# Reading mutations in a nanobody against a DUF3060 protein

The target is a DUF3060 domain-containing protein from Pseudorhodoplanes sp.

Target sequence: MARSASLLLAALALAACGDNPDRTYSGVPGATHDCDQERKVAINGSGGTFTFSGTCERVSLNGASNTLTIEATKALDVKGDVNTVRIGAVDAISVSGSQNNVTYRTGLPGEQPKSASARGDRNGILQAK

Starting nanobody, numbered sequentially along the chain: QVQLQESGGGLVQAGGSLRLSCAASGTTEHIHRMGWYRQAPGKERELVAGITRSGFTFYADSVKGRFTISRDNAKNTVYLQMNSLKPEDTAVYYCAVLRLYLDPDIEPTQYWGQGTQVTVSS

In silico complex, binder last:
């Protein structure tokens, strides 16, 4: 469940980020995470599969070839390449990099997110159904 | 199915207060967010406020600082405390409830109340 690998990357992430996560996943192939307990989550790595239940305040994905399934989040930030993210409800989406694909069903709390932006090459942000 | 029972609307003078309530009944598992929209004549329906199962709140800019949303999860009831009311707040207020699943292949469902009139006179 919770992973201790974040100790090394948490130190580095604190130097680079102004909004500290409650949990950082690094160097693991995946996890199931309960956002109702830890709402700000960072993923720093590649090739992982992650599932987020509840409502996250922020999910920050930094890496490549990750697959994320998110029930609900206020914000999603993706930096990297070839990531796949599927979201139930979301309010803000920011994607930078290449070949990232983000889909969402609805907004949080509205029917659409307040913002959705992508920078870079061949990124997609699409509403399912 | 989810049934929504709204109450608390009415006529009030500018500067006054009202408290809206909306109780959800029926199949209430996986109710994720509850909230309020409003629609004035000739205008599009707009989000007023929302609250998630775990307590995240959202407000339209036009109501921040005047309206407070809260939720009683045991009763599946959402409340909207409306203070410092203005004539511009006059609208039909609709309770809205979202059933949402972790599995993204299951389509979320939004349920709507019948609406309750709020009229703010100057």
């Amino acid at each position: 469940m919770a992973r201790s690998a974040s100790l090394l990357l948490a130190a580095l992430a604190l130097a680079a980020c102004g909004d500290n996560p409650d949990r950082t996943y690094s160097g693991v192939p995946g996890a199931t995470h309960d956002c109702d307990q830890e709402r700000k989550v960072a993923i720093n790595g590649s090739g992982g599969t992650f599932t987020f239940s509840g409502t996250c305040e922020r999910v920050s994905l930094n890496g490549a070839s990750n697959t994320l399934t998110i029930e609900a989040t206020k914000a999603l930030d993706v930096k990297g390449d070839v990531n796949t993210v599927r979201i139930g409800a979301v309010d803000a989406i920011s994607v930078s990099g290449s070949q990232n694909n983000v889909t969402y069903r609805t907004g949080l709390p509205g029917e659409q997110p307040k913002s959705a932006s992508a920078r870079g090459d061949r990124n997609g942000i699409l509403q399912a159904k | 199915q989810v049934q929504l029972q709204e109450s608390g609307g009415g006529l009030v003078q500018a500067g006054g207060s009202l408290r809206l309530s909306c109780a959800a009944s029926g199949t209430t598992e996986h109710i994720h967010r509850m909230g309020w929209y409003r629609q004035a004549p000739g205008k599009e329906r707009e989000l007023v406020a929302g609250i998630t199962r775990s307590g995240f709140t959202f407000y339209a800019d036009s109501v921040k600082g005047r309206f407070t949303i809260s939720r009683d999860n045991a009763k599946n009831t959402v409340y909207l405390q409306m203070n410092s009311l203005k004539p511009e707040d006059t609208a039909v207020y609709y309770c809205a409830v979202l059933r949402l699943y972790l599995d993204p292949d299951i389509e979320p469902t939004q349920y709507w109340g019948q609406g309750t009139q709020v009229t703010v006179s100057s």

All structures and binding effects here, however plausible, are computed rather than measured.

## Trial 1: F56G, F58M, Y101L

Do F56G, F58M and Y101L damage the interface of the starting design, our first reference?

Result: Yes, predicted binding suffers greatly, and no reliable pose emerges. In the reference, CDR2's F56 rests against target R39, T55, C56 and E57, and F58 against target L108 and P109. CDR3's Y101 only grazes target E71. Losing both CDR2 rings may be costly, but no mutation is tested alone.

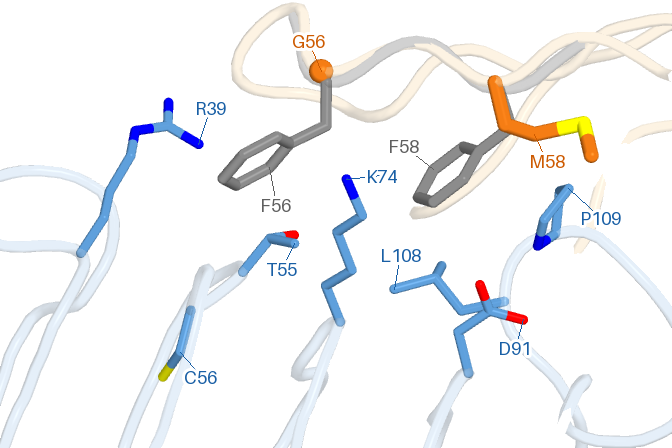
F56G and F58M overlaid on the reference pose near target R39, T55 and P109, with old side chains gray, new ones orange and target residues blue. Throughout, dashed lines are the polar contacts of just the one model drawn; only those that persist from model to model count as bonds in the text.

## Trial 2: F56Y, F58N, P104F

A colleague thinks the F56Y, F58N, P104F variant binds more poorly than the reference. Is that so?

Result: No, it is predicted to bind more strongly and becomes the reference. Y56 shifts to target K74, D91, L108 and P109, and its added hydroxyl group can explain a new hydrogen bond to D91. N58 keeps contact with target P109. In CDR3, F104 retains proline's contacts with target T69 and R86 and its backbone hydrogen bond to R105, while adding packing against I87 and R105.

Elsewhere, binder R33 and Y37 gain hydrogen bonds to target T106 and E111 respectively, while binder D105 loses its salt bridge to target R86. The credit belongs to the three mutations jointly.

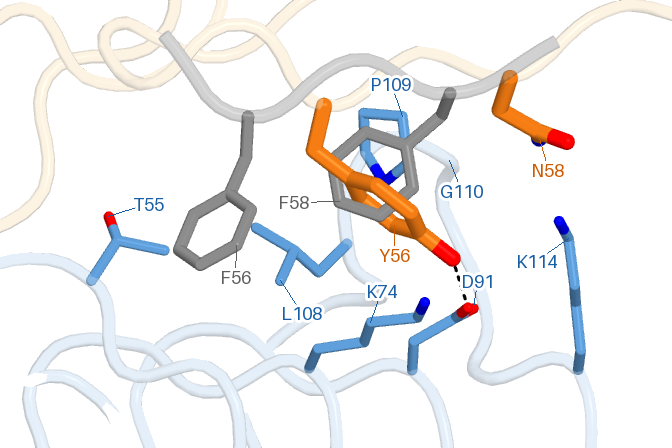
F56Y and F58N beside target K74, D91, L108 and P109.

## Trial 3: L102H

What consequence does L102H have for binding?

Result: Predicted binding becomes weaker, so the reference stays. CDR3's L102 lies across target T51, S53, T69 and E71, whereas histidine reaches only S53 and E71. Binder R53 also loses its salt bridge to target D36. A flat, polar ring probably fits this surface less well than branched, nonpolar leucine.

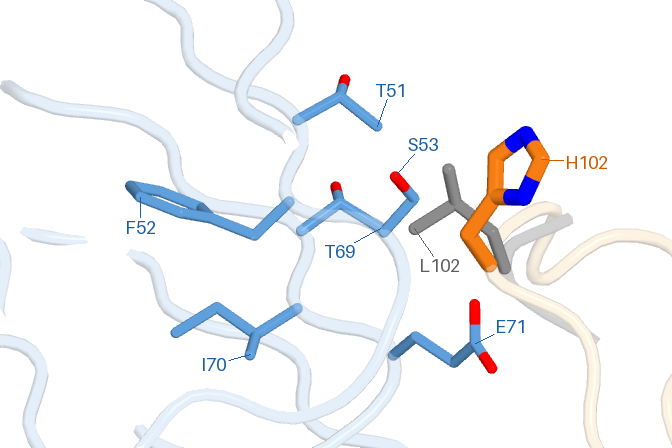
L102H beside target T51, S53, T69 and E71.

## Trial 4: H32F, R33L, F104P

Is the H32F, R33L, F104P variant better, worse or tied?

Result: Far worse in the prediction, with no dependable pose. In CDR1, H32 touches target A89 and L108, while R33 hydrogen-bonds to target T106 and the backbone of G107, P109 and G110. Leucine's side chain cannot make those bonds, and proline at binder 104 gives up the aromatic ring. Any of the three could contribute.

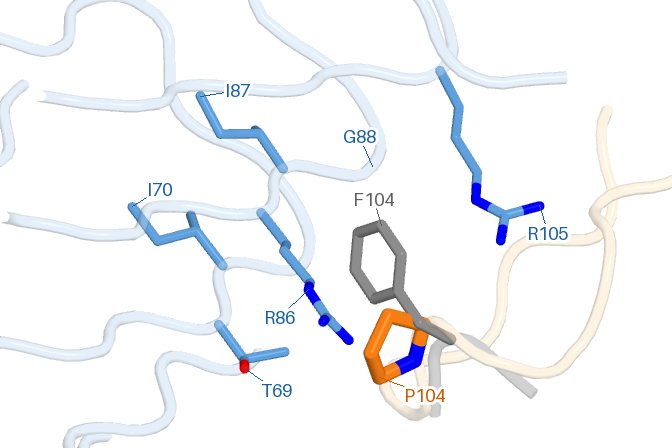
F104P beside target T69, R86, I87 and R105.

## Trial 5: N58L

Does N58L improve binding over the reference?

Result: No, predicted binding declines sharply and the pose becomes uncertain. Binder N58 leans on target P109. The starting design had phenylalanine here, so a simple need for polarity is doubtful, and the contacts leave the loss unexplained.

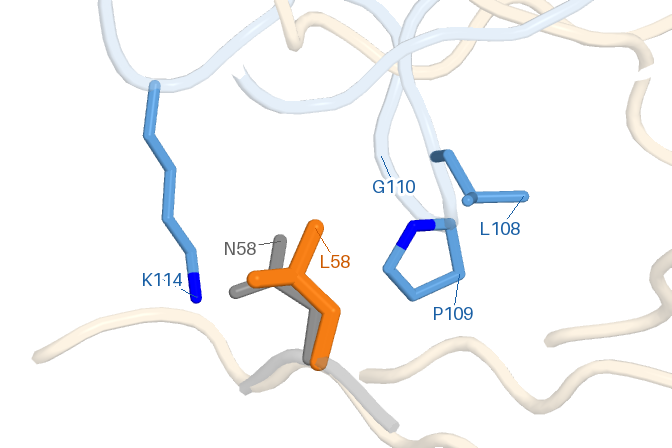
N58L overlaid on the reference pose near target L108 and P109.

## Trial 6: I106W

Does I106W make the association less stable?

Result: Yes, the modelled association is far less stable, without a settled pose. CDR3's I106 hydrogen-bonds to target R105 through its backbone. Tryptophan has the same backbone, so its bulk may instead disturb the loop's shape.

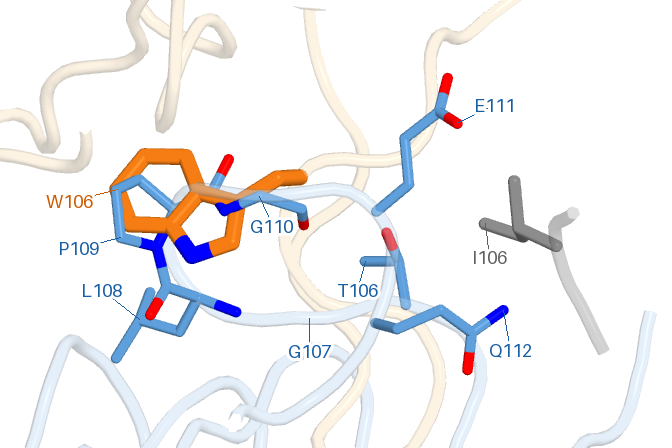
I106W overlaid on the reference pose near target T106, P109 and E111.

## Trial 7: R33S, F104V, I106L

Do R33S, F104V and I106L harm the interface?

Result: Yes, binding likely suffers badly, and no reliable pose is found. Serine is probably too short for binder R33's bonds to the target's T106–G110 loop, and valine offers less surface than F104 to target R86, I87 and R105. I106L also reshapes a residue whose backbone bonds to target R105. Their effects cannot be separated.

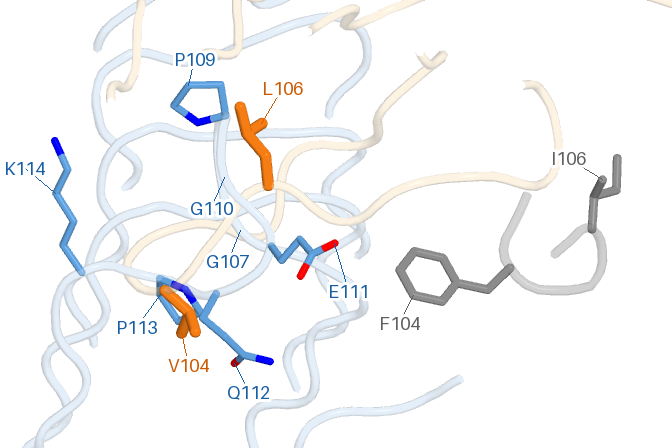
F104V and I106L overlaid on the reference pose near target P109, E111 and Q112.

## Trial 8: G50P

Your colleague expects G50P to bind more poorly than the reference. Do you agree?

Result: No, it is predicted to bind more strongly and is carried forward. CDR2's G50 hardly reaches target P109, whereas proline packs against it, probably filling a gap and perhaps stiffening the backbone. The gain comes although binder H32 loses target L108, binder R33 stops packing against target P109, and binder R53 loses its salt bridge to target D36.

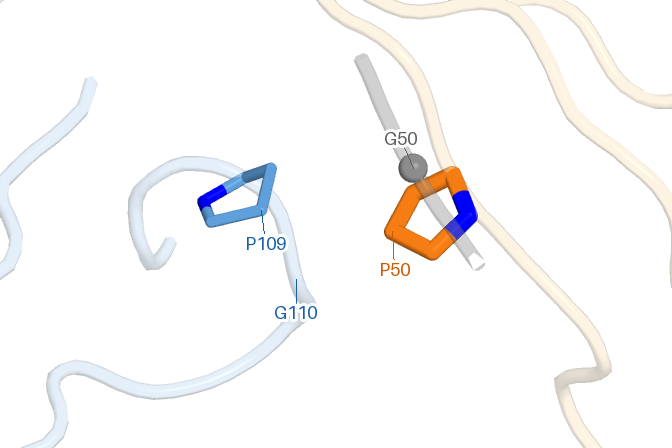
G50P beside target P109 and G110.

## Trial 9: R53K

What does R53K do to binding?

Result: Predicted binding is essentially unchanged, and the reference stays. At this CDR2 position, neither arginine nor lysine now holds a lasting contact with the target, and the swap preserves the positive charge.

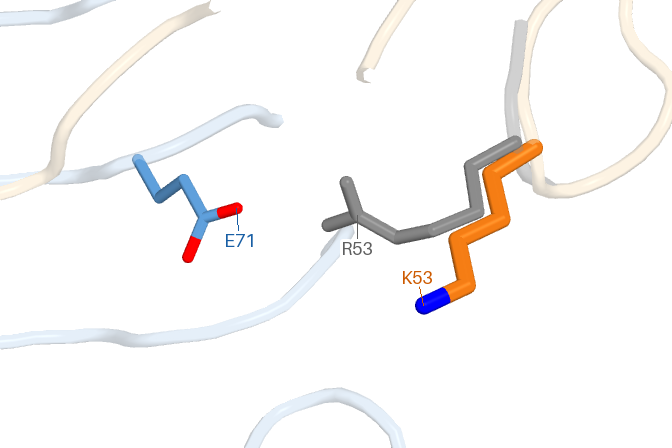
R53K near target E71.

## Trial 10: D103S

How would you tag D103S: better, worse or tie?

Result: Far worse by prediction, with no trustworthy pose. CDR3's D103 only brushes target R105, so direct contacts explain little. Its negative charge may complement that arginine or help shape the loop.

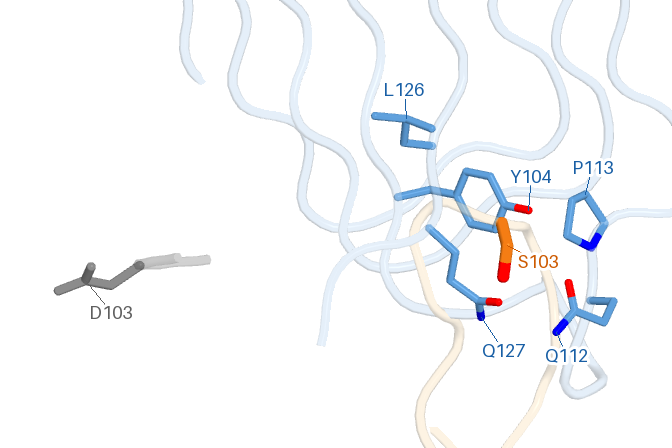
D103S overlaid on the reference pose near target Y104, Q112 and Q127.

## Trial 11: L102P

Does the L102P version bind better than the reference?

Result: No, predicted binding falls steeply, leaving no clear pose. Binder L102 now covers target T51, T69, I70 and E71. Proline is also nonpolar, but it reaches less far and restricts the backbone, either of which could spoil the fit.

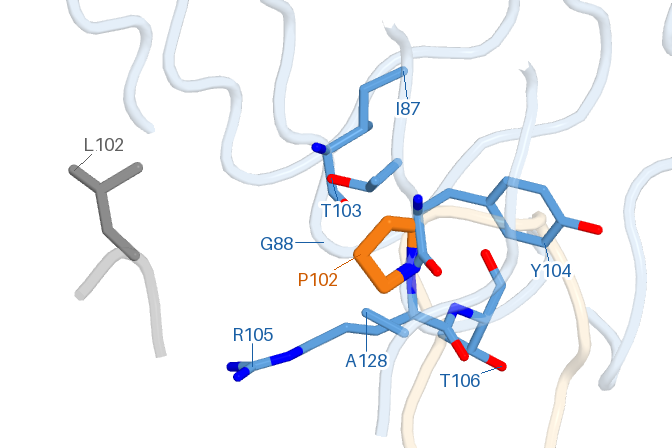
L102P overlaid on the reference pose near target I87, Y104 and R105.

## Trial 12: L102Q

Does L102Q destabilize the complex?

Result: Yes, the computed association is much less stable, and its pose is unresolved. Glutamine puts a polar amide where leucine meets target T51, T69, I70 and E71. Together with histidine and proline, it suggests that both leucine's shape and its nonpolar surface matter.

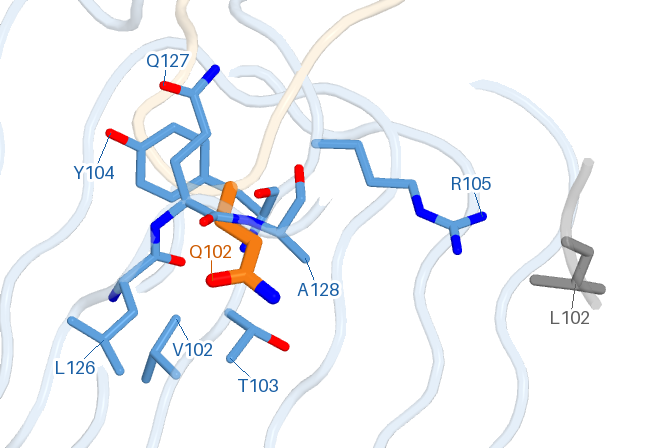
L102Q overlaid on the reference pose near target T103, Y104 and R105.

## Trial 13: S54G, Y56T, Y101R

Do S54G, Y56T and Y101R damage the interface?

Result: Yes, binding likely suffers severely, with no convincing pose. Binder S54 touches target T55, and Y56 spans target T55, K74, L108 and P109. Both become smaller, while Y101R adds positive charge where tyrosine skims target R105. Lost packing and repulsion are both plausible, and neither is isolated.

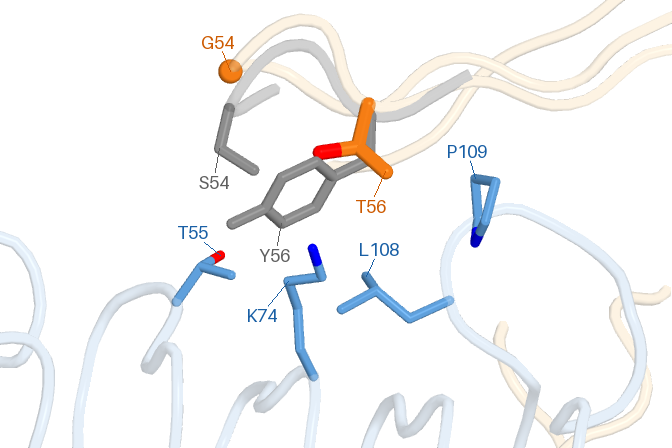
Y56T and S54G overlaid on the reference pose near target T55, K74, L108 and P109.

## Trial 14: L100E

Is your colleague right that L100E binds more poorly than the reference?

Result: Yes, predicted binding is far poorer, and no pose is dependable. CDR3's L100 sits against target G88 and R105. Glutamate might pair with that arginine, but burying a charge, with target E71 also nearby, probably costs more than it returns.

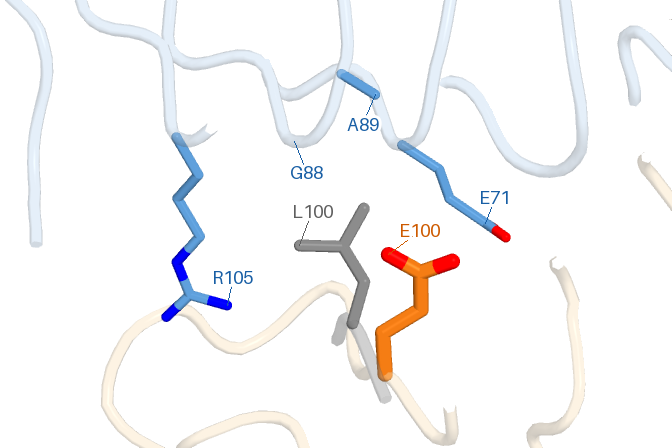
L100E near target E71, G88, A89 and R105.

## Trial 15: T57P

What effect does T57P have on binding?

Result: Predicted binding becomes much weaker, with no settled pose. Binder T57 makes only glancing contact with target P109. The effect may be indirect, with proline distorting the CDR2 backbone between Y56 and N58, which both contact the target.

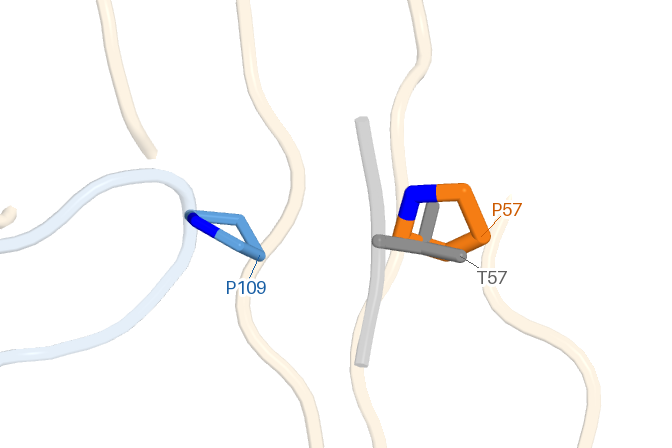
T57P overlaid on the reference pose near target P109.

## Trial 16: E107K

Would you tag E107K as better, worse or a tie?

Result: Far worse in the model, which finds no reliable pose. CDR3's E107 lies at the fringe of target R105 and K129. Both are positive, so lysine may be repelled despite the slight direct contact.

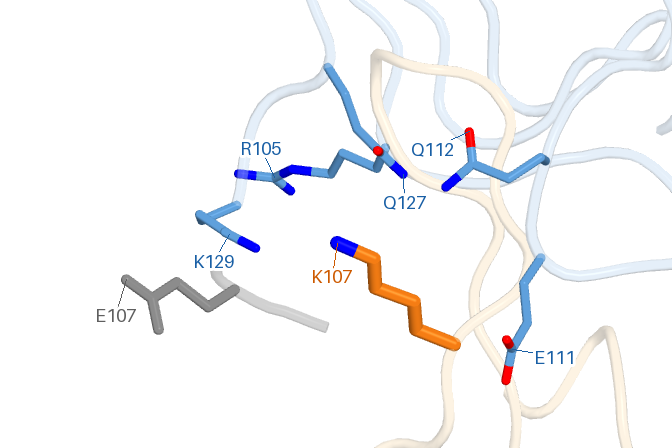
E107K overlaid on the reference pose near target R105 and K129.

## Trial 17: S54D, Y56Q, F104Y

Does the S54D, Y56Q, F104Y version improve on the reference?

Result: No, predicted binding is on a par, so the reference stays. Binder D54 trades contact with target T55 for a salt bridge to target R39. Q56 keeps target K74, L108 and P109 but loses T55. Binder Y104 retains target R86, I87 and R105, loses T69 and G88, and hydrogen-bonds to target T103. Binder L102 also loses target T69, and I106 its backbone bond to target R105. Gains and losses may cancel.

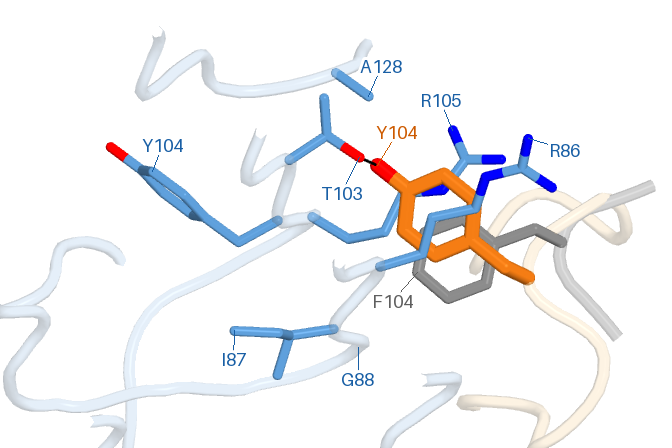
F104Y beside target R86, I87, T103 and R105.

## Trial 18: E107P

Does E107P make the association less stable?

Result: No, the predicted association is more stable, and this variant becomes the reference. Like glutamate, proline scarcely touches target R105 and K129, so negative charge here appears dispensable. It may instead brace CDR3: binder F104 gains target T103 and Y104, and binder S54 gains a hydrogen bond to target T55. Meanwhile, binder L102 and F104 lose target T69, and I106 loses its backbone bond to target R105.

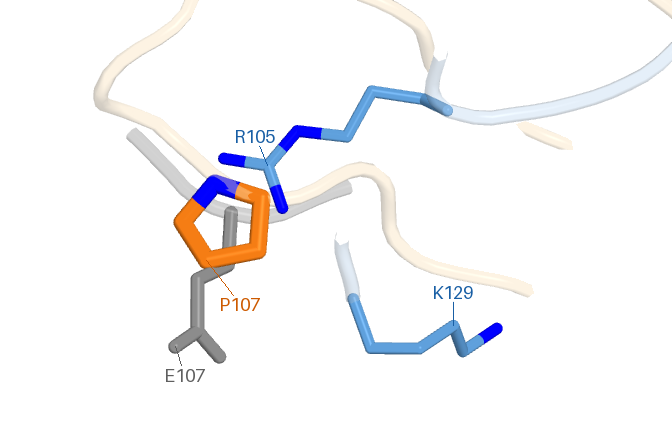
E107P near target R105 and K129.

## The overall best design

The best design carries G50P, F56Y, F58N, P104F and E107P. It is predicted to bind far better than the start, with a confidently modelled interface.

Final sequence: QVQLQESGGGLVQAGGSLRLSCAASGTTEHIHRMGWYRQAPGKERELVAPITRSGYTNYADSVKGRFTISRDNAKNTVYLQMNSLKPEDTAVYYCAVLRLYLDFDIPPTQYWGQGTQVTVSS

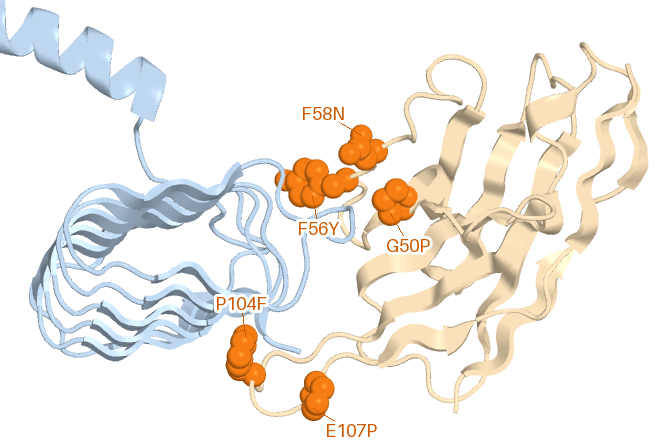
The final complex, with the target pale blue, the binder pale orange and side chains that differ from the start as orange spheres.

## What this target wants from a binder

The predictions favor a binder that surrounds the target's T106–E111 loop. Binder R33 and Y37 supply hydrogen bonds, while P50, T52, Y56 and N58 pack around target L108 and P109. Position 56 seems to suit a long or aromatic side chain, and position 50 prefers proline to glycine.

In CDR3, they favor leucine at 100 against target G88, leucine at 102 across target T51, S53 and E71, and an aromatic ring at 104 against target R86, I87 and R105. Support for R33 and the choices at 56 and 104 comes from contacts and combined mutations only. Aspartate at 103 and proline at 107 are favored despite little direct contact.

The predictions argue against charge at binder 100, polar residues or proline at 102, serine at 103, tryptophan at 106, lysine at 107, leucine at 58 and proline at 57.